Mutations in a minibinder against a Faecalibacillus intestinalis cell wall-binding protein

The target is a cell wall-binding protein from Faecalibacillus intestinalis: MVKKTTGWLTLNGKKYYFDKEGKMVTGTVNINGKDYTFNESGELTTGTTEKSGWVQSGKKWYYYDNNQKVTGYYTVENTKYYFDANGVMQTGWFKIDGEDYYAVSSGAIIAQWVGSGNNWYYVDANGKMVTGDYKINKVVYRFDANGVCLG

The starting design is a 64-residue minibinder: SRYRPAIRLVRRLLREYAMRRGRRRIPRRYRPILEAGDDPSDPEAFLALQRAVAKQLGWDYPDD

Folding the sequences together gives this model.
């Protein structure tokens, strides 16, 4: 068993890294293809806190994977979401390249019927609003160009 | 009437829900939508009924 501390260490909310010889690193060091910066005390100073998981800022939600905001479609614990180019989780009706999409208020994207006033819409498994003739559970429905179901 | 497509669709979806789930009978609380004409006398009540049906069937019906 190796007696030297190697790899990442978190102590009192501070992060440190020890090389293969057990030496605490300082300055800017490449670890597994990513640059990190440590102060003279060995404390990680790049962002000071590693971000992973859900983060809320105001009314906006973000998801981080290894200190990086995810964008586009992303699945968390078997639930699909869409994050815009700024990393913001989309809810309700939103646009991707000029086309209409829908996510429920939690951000979840599922195939479903969506009601708004006296208009009804259907969105597919990617949340995309359907138009024209579309088969749902073996029944063909008709949607106009705005996505409104006609019957 | 502008309500006619919505009434027809909700009736169809309720019947399909009942058939798909093995249920022959639609709950009594939804009978007004099955029996409503194409021009409901209370538009606010009709919107509320659509929301109630959506909730029962697992469809999203966000508040305006």
């Amino acid at each position: 068993m190796v007696k030297k501390t190697t790899g990442w260490l978190t102590l009192n909310g501070k992060k440190y890294y020890f090389d293969k010889e057990g030496k605490m690193v300082t300055g800017t060091v490449n670890i597994n293809g990513k640059d990190y910066t440590f102060n003279e005390s060995g404390e990680l100073t790049t962002g000071t806190t590693e971000k992973s998981g859900w983060v809320q800022s105001g009314k906006k939600w973000y998801y981080y994977d290894n200190n990086q905001k995810v964008t586009g479609y992303y699945t968390v614990e078997n639930t699909k979401y869409y994050f815009d180019a700024n990393g913001v989780m989309q809810t309700g009706w939103f646009k991707i390249d000029g086309e209409d999409y829908y996510a429920v208020s939690s951000g979840a994207i599922i195939a479903q019927w969506v009601g708004s006033g006296n208009n009804w819409y259907y969105v597919d498994a990617n949340g995309k609003m359907v138009t024209g003739d579309y088969k749902i559970n073996k029944v063909v429905y008709r949607f106009d160009a705005n996505g409104v179901c006609l019957g | 009437s502008r309500y006619r497509p919505a009434i027809r669709l909700v009736r169809r979806l309720l019947r399909e829900y009942a058939m798909r789930r093995g249920r022959r009978r639609i709950p009594r609380r939804y009978r007004p939508i099955l029996e409503a004409g194409d021009d409901p006398s209370d538009p606010e009540a009709f919107l509320a009924l659509q929301r109630a049906v959506a909730k029962q069937l697992g469809w999203d019906y966000p508040d305006d």

All structures and effects described here come from computation, and none has been measured by experiment.

Let's talk about Leu9 to Lys, in the binder's first helix. It is predicted to hurt binding. Leu9 sits against target Trp113, Trp120, Tyr141 and Cys149, whereas the lysine variant cannot be placed reliably on the target. A charged amine is probably a poor match for this largely aromatic patch. The starting design remains the running best.

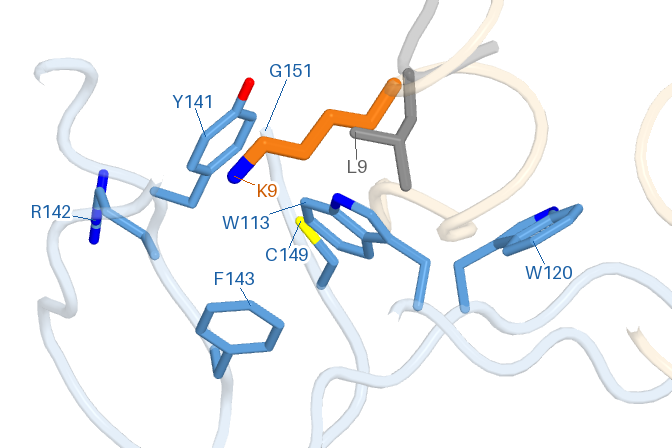
Leu9 to Lys, overlaid on the earlier pose, with the old side chain gray, the new one orange and target residues, including Trp113, Trp120 and Tyr141, blue. Dashes in these pictures mark polar contacts in a single prediction; a bond that most other predictions lack is treated as absent in the text.

From what the model says, Glu35 to Asp together with Trp59 to Phe likely enhances binding greatly. Binder position 35, in the second helix, has no lasting target contact with either side chain. In the binder's C-terminal loop, Phe59 lies against target Trp113 and Trp120, as Trp59 does. The smaller ring may fit more comfortably, but neither mutation is tested alone. Both carry forward.

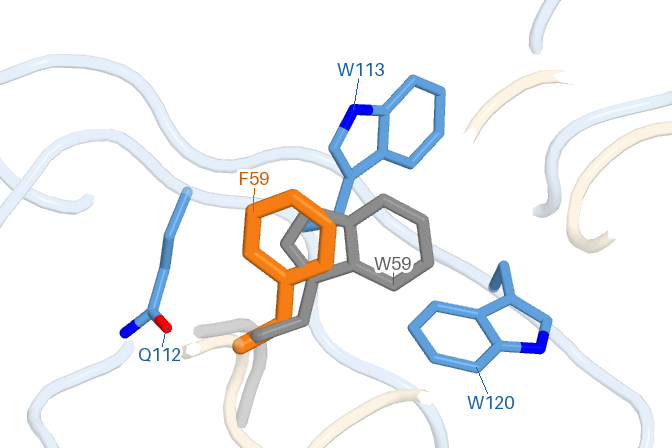
Trp59 to Phe, beside target Gln112, Trp113 and Trp120.

Flag on Asp64 to Leu: a large predicted affinity loss. The binder's terminal aspartate has no regular partner on the target, and leucine only grazes target Ser116. Elsewhere, binder Phe46 loses its contact with target Asn118. A hydrophobic side chain may be a liability where so little is available to bury it. Asp64 stays.

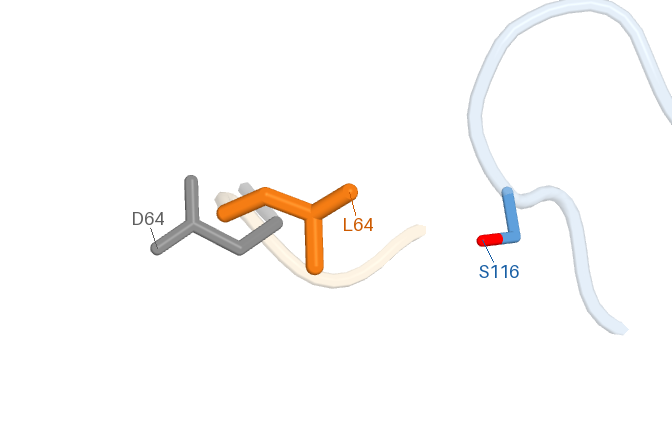
Asp64 to Leu, near target Ser116.

In the presence of Leu47 to Ile and Gln50 to Val, both in the binder's third helix, modelled binding appears greatly diminished. In the running best, Leu47 rests on target Gly117, and Gln50 hydrogen-bonds to target Asn118 and Trp120. The variant has no dependable bound structure. Valine cannot make those bonds, and both new residues are beta-branched, which helices tend to disfavor, so either mutation could contribute. Neither is kept.

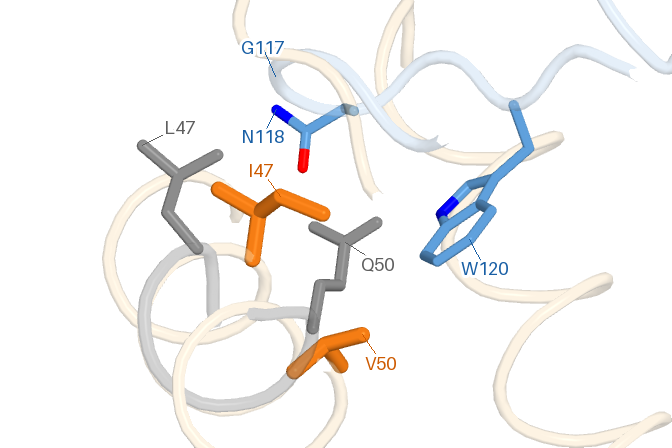
Leu47 to Ile and Gln50 to Val, overlaid on the earlier pose, with target Gly117, Asn118 and Trp120.

With Leu9 to His and Glu16 to Phe, the predicted association with the target seems to deteriorate sharply. Within the binder's first helix, Leu9 occupies the aromatic patch, while Glu16 only brushes target Val139 and Tyr141. The variant's placement is too uncertain to assign new contacts. The result fits a need for a nonpolar residue at position 9, although Phe16 may share the blame. Both mutations are dropped.

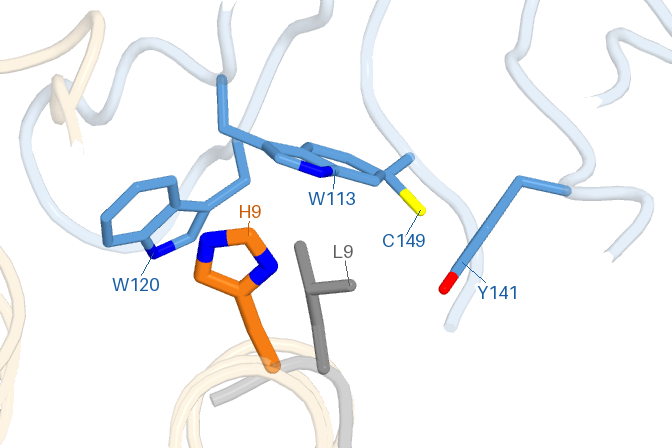
Leu9 to His, overlaid on the earlier pose, among target Trp113, Trp120, Tyr141 and Cys149.

Let's talk about Tyr61 to Phe, in the binder's C-terminal loop. It is expected to hurt binding. Tyrosine lies across target Gly115, Gly117 and Trp120 and hydrogen-bonds to the Gly117 backbone. Phenylalanine contacts target Gly115, Ser116 and Trp120 but has no hydroxyl for that bond, which plausibly accounts for the loss. Binder Phe46 also parts from target Asn118. Tyr61 is retained.

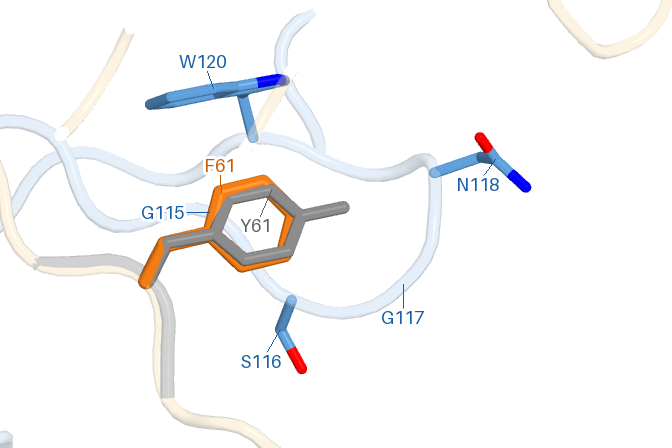
Tyr61 to Phe, with target Gly115, Ser116, Gly117 and Trp120.

From what the model says, Tyr3 to His likely diminishes binding. Near the start of the binder's first helix, tyrosine leans on target Asn118, and histidine hydrogen-bonds to it instead. The new bond, which must compete with water, may be worth less than the packing of the larger ring. The running best keeps Tyr3.

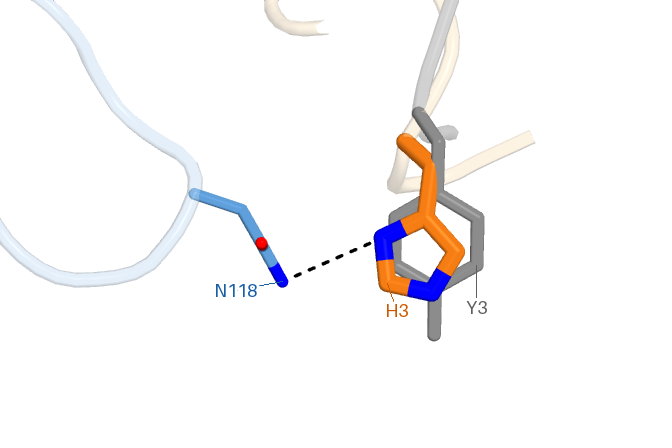
Tyr3 to His, next to target Asn118.

Flag on Asp39 to Glu: a predicted affinity gain. This mutation lengthens a binder loop side chain by one methylene and preserves its charge. Neither residue touches the target consistently, so the contacts do not explain the improvement. Glu39 joins the running best.

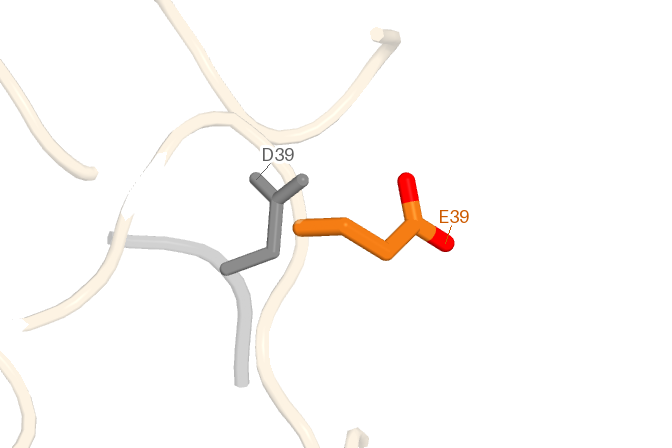
Asp39 to Glu, with no target residue close enough to draw.

In the presence of Pro62 to Val, computed binding appears enhanced. Valine keeps this binder loop position against target Tyr102, and its backbone adds hydrogen bonds to the target's Gly115 backbone and to Ser116. Binder Asp60 also gains packing against target Gln112. Proline lacks a backbone NH and restricts the chain, so replacing it probably lets the loop pair more fully with the target strand. Val62 carries forward.

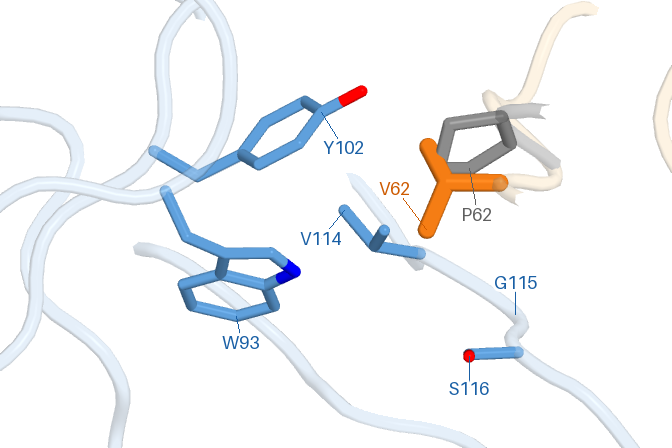
Pro62 to Val, alongside target Tyr102, Gly115 and Ser116.

With Arg29 to Lys and Tyr61 to Phe, the modelled association seems to deteriorate greatly. Binder position 29, in the second helix, makes no persistent target contact before or after. Phe61 preserves the ring's packing but gives up the hydrogen bond to the target's Gly117 backbone, and binder Ala6 loses touch with target Asn118. The missing hydroxyl is a likely contributor, though this pair cannot separate the two effects. Neither mutation is adopted.

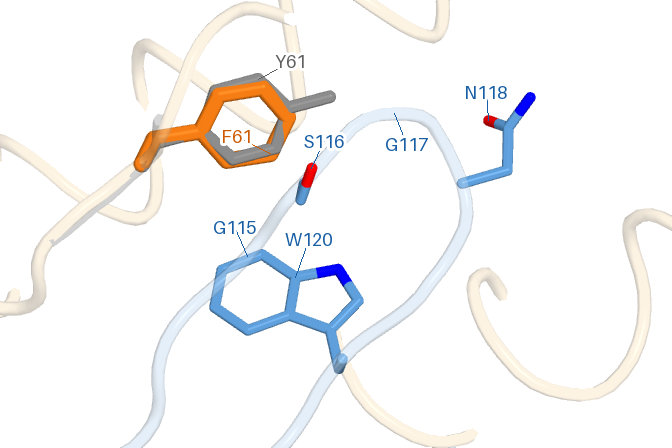
Tyr61 to Phe, against target Gly115 through Asn118 and Trp120.

Let's talk about Ala6 to Leu, in the binder's first helix. The prediction is that it hurts binding. Leucine still meets target Asn118, but its binder neighbors lose their contacts: Tyr3 with target Asn118, Pro5 with target Leu150 and Val10 with target Trp120. The extra bulk may hold the helix away from the surface. Ala6 stays.

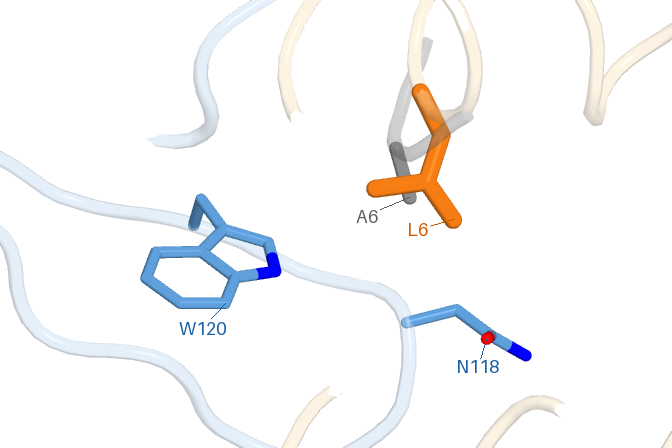
Ala6 to Leu, near target Asn118 and Trp120.

From what the model says, Pro5 to Tyr combined with Ala6 to Pro likely diminishes binding severely. The two binder positions still touch target Leu150 and Asn118, respectively, and binder Ala54 even gains a contact with target Trp120. The contacts therefore offer little explanation. Moving proline deeper into the first helix could strain it, but the tyrosine may matter too. The running best is unchanged.

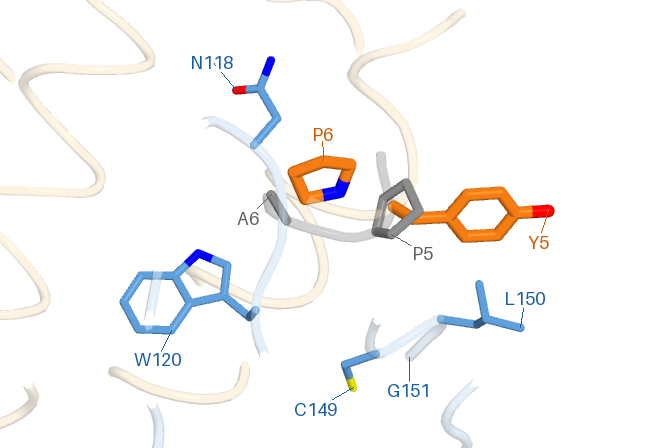
Pro5 to Tyr and Ala6 to Pro, with target Asn118, Trp120 and Leu150.

Flag on Asp64 to Gln: a possible no-op for predicted affinity. The binder's terminal aspartate now skims target Ser116 and Gly117, and glutamine settles against Ser116 without a clear benefit. Set beside the leucine variant, made on an earlier design, this suggests that polarity matters more here than charge. Asp64 is kept.

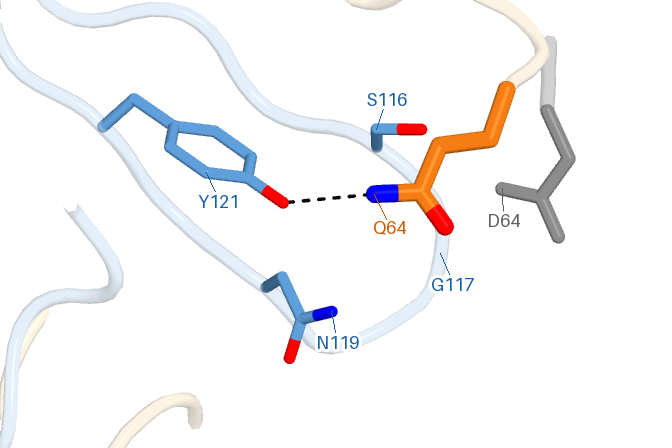
Asp64 to Gln, near target Ser116, Gly117, Asn119 and Tyr121.

In the presence of Val62 to Ile, modelled binding appears essentially unaffected. Isoleucine retains the contact with target Tyr102 and the backbone pairing with target Gly115. It also reaches target Trp93 and Val114, but the hydrogen bond to target Ser116 disappears. The gain and the loss may offset each other, and Val62 remains.

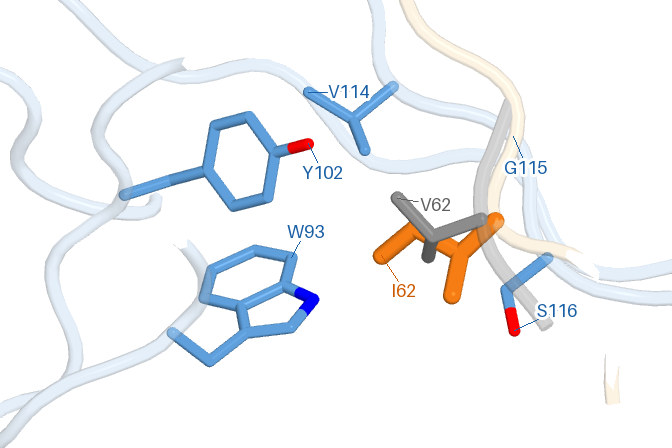
Val62 to Ile, with target Trp93, Tyr102, Val114, Gly115 and Ser116.

With Leu13 to Val and Gln50 to His, the computed association seems to deteriorate badly. In the running best, Leu13 in the first helix rests on target Trp113, and Gln50 bonds to target Asn118 and Trp120. No trustworthy complex emerges for the variant. Valine may be too short, or histidine unable to match glutamine's geometry. Both are discarded.

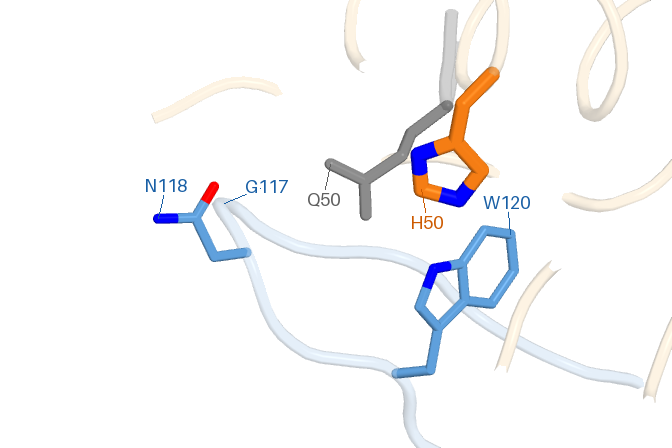
Gln50 to His, beside target Gly117, Asn118 and Trp120.

Let's talk about Gln50 to Val on its own. It is predicted to hurt binding greatly. Even with binder Leu47 intact, the model cannot place the variant with confidence. Losing the amide that bridges target Asn118 and Trp120 is a reasonable explanation, and it fits every variant that replaces this glutamine. Gln50 stays.

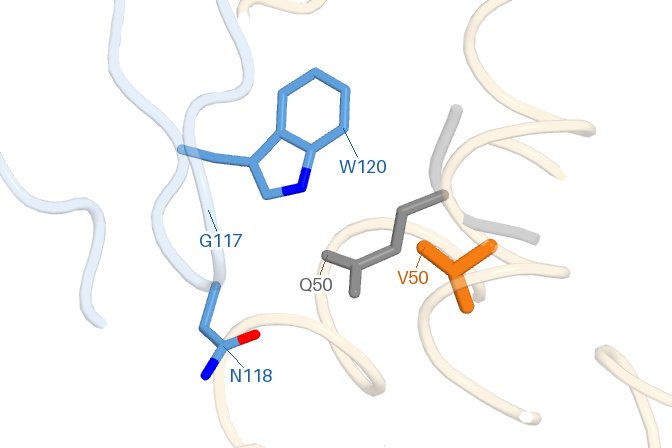
Gln50 to Val, beside target Gly117, Asn118 and Trp120.

From what the model says, Leu13 to Tyr plus Glu16 to Lys likely diminishes binding by a wide margin. Binder Tyr13 keeps the contact with target Trp113 and adds a hydrogen bond to it, but Lys16 loses glutamate's bond to target Tyr141. Binder Ala6, Leu9 and Val10 also separate from target Asn118, Cys149 and Trp120, respectively. The added bulk, the reversed charge or both may unseat the first helix. Neither mutation is kept.

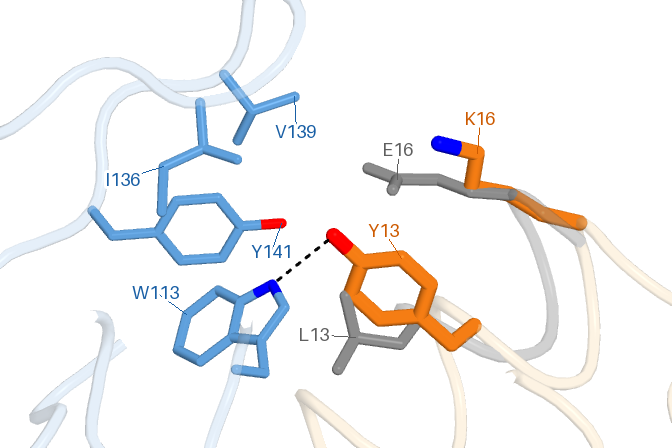
Leu13 to Tyr and Glu16 to Lys, with target Trp113, Ile136, Val139 and Tyr141.

Flag on Pro5 to Gln: a large expected affinity loss. Glutamine still touches target Leu150. Binder Arg2 gains a salt bridge with target Asp144 and a contact with target Val148, while binder Tyr3 leaves target Asn118. These exchanges do not obviously explain so large a drop. Proline may help set the shape of the helix's first turn, and it is retained.

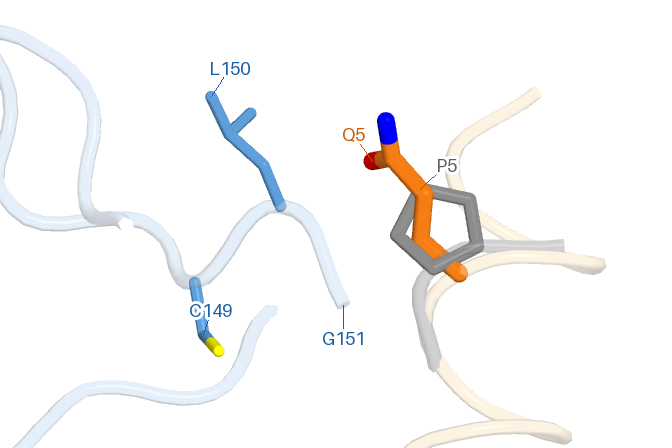
Pro5 to Gln, near target Cys149, Leu150 and Gly151.

In the presence of Tyr61 to Phe, now alone on the current running best, predicted binding appears diminished. The ring still covers target Gly115, Ser116, Gly117 and Trp120, and only the hydrogen bond to the Gly117 backbone is lost, which points to the hydroxyl. The drop is smaller than when binder Arg29 to Lys accompanies it, suggesting that the lysine adds a cost in that pair. Tyr61 stays.

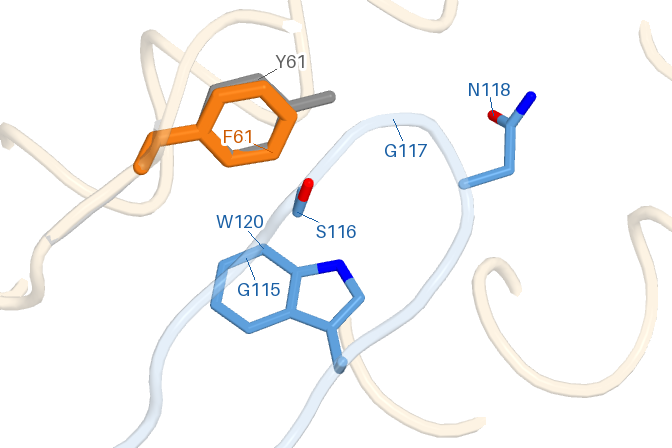
Tyr61 to Phe, with target Gly115, Ser116, Gly117 and Trp120.

The best design overall carries Glu35 to Asp, Asp39 to Glu, Trp59 to Phe and Pro62 to Val. Its interface is modelled with confidence, and it is predicted to bind far better than the starting design.

Its sequence is: SRYRPAIRLVRRLLREYAMRRGRRRIPRRYRPILDAGDEPSDPEAFLALQRAVAKQLGFDYVDD

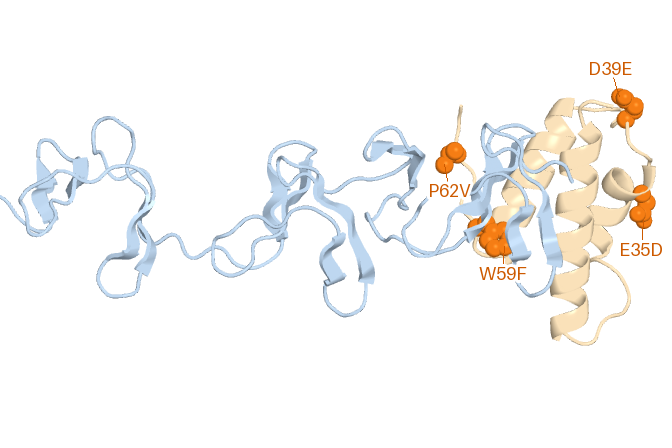
The whole final complex, with the target pale blue, the binder pale orange and the side chains that differ from the start as orange spheres.

The predictions favor a binder that covers target Trp113 and Trp120 with nonpolar side chains and places hydrogen bonds around them. In the binder's first helix, that means leucine at 9, a small residue at 6, proline at 5 and tyrosine at 3. Binder Val10, Leu13 and Glu16 complete this face, although none is tested individually. The third helix does best with glutamine at 50, bonded to target Asn118 and Trp120.

In the binder's C-terminal loop, the predictions favor phenylalanine at 59 (tested only alongside Asp35), tyrosine with its hydroxyl at 61, valine or isoleucine at 62 for backbone pairing with target Gly115, and a polar residue at 64. Binder Asp60, never mutated, bonds to target Tyr102, Gln112 and Gly115. The model argues against charged or polar residues at 9, extra bulk at 6, leucine at 64 and the tested replacements of Pro5, Gln50 and Tyr61. New contacts alone are a poor guide, since several variants gain a hydrogen bond or salt bridge and still lose predicted affinity.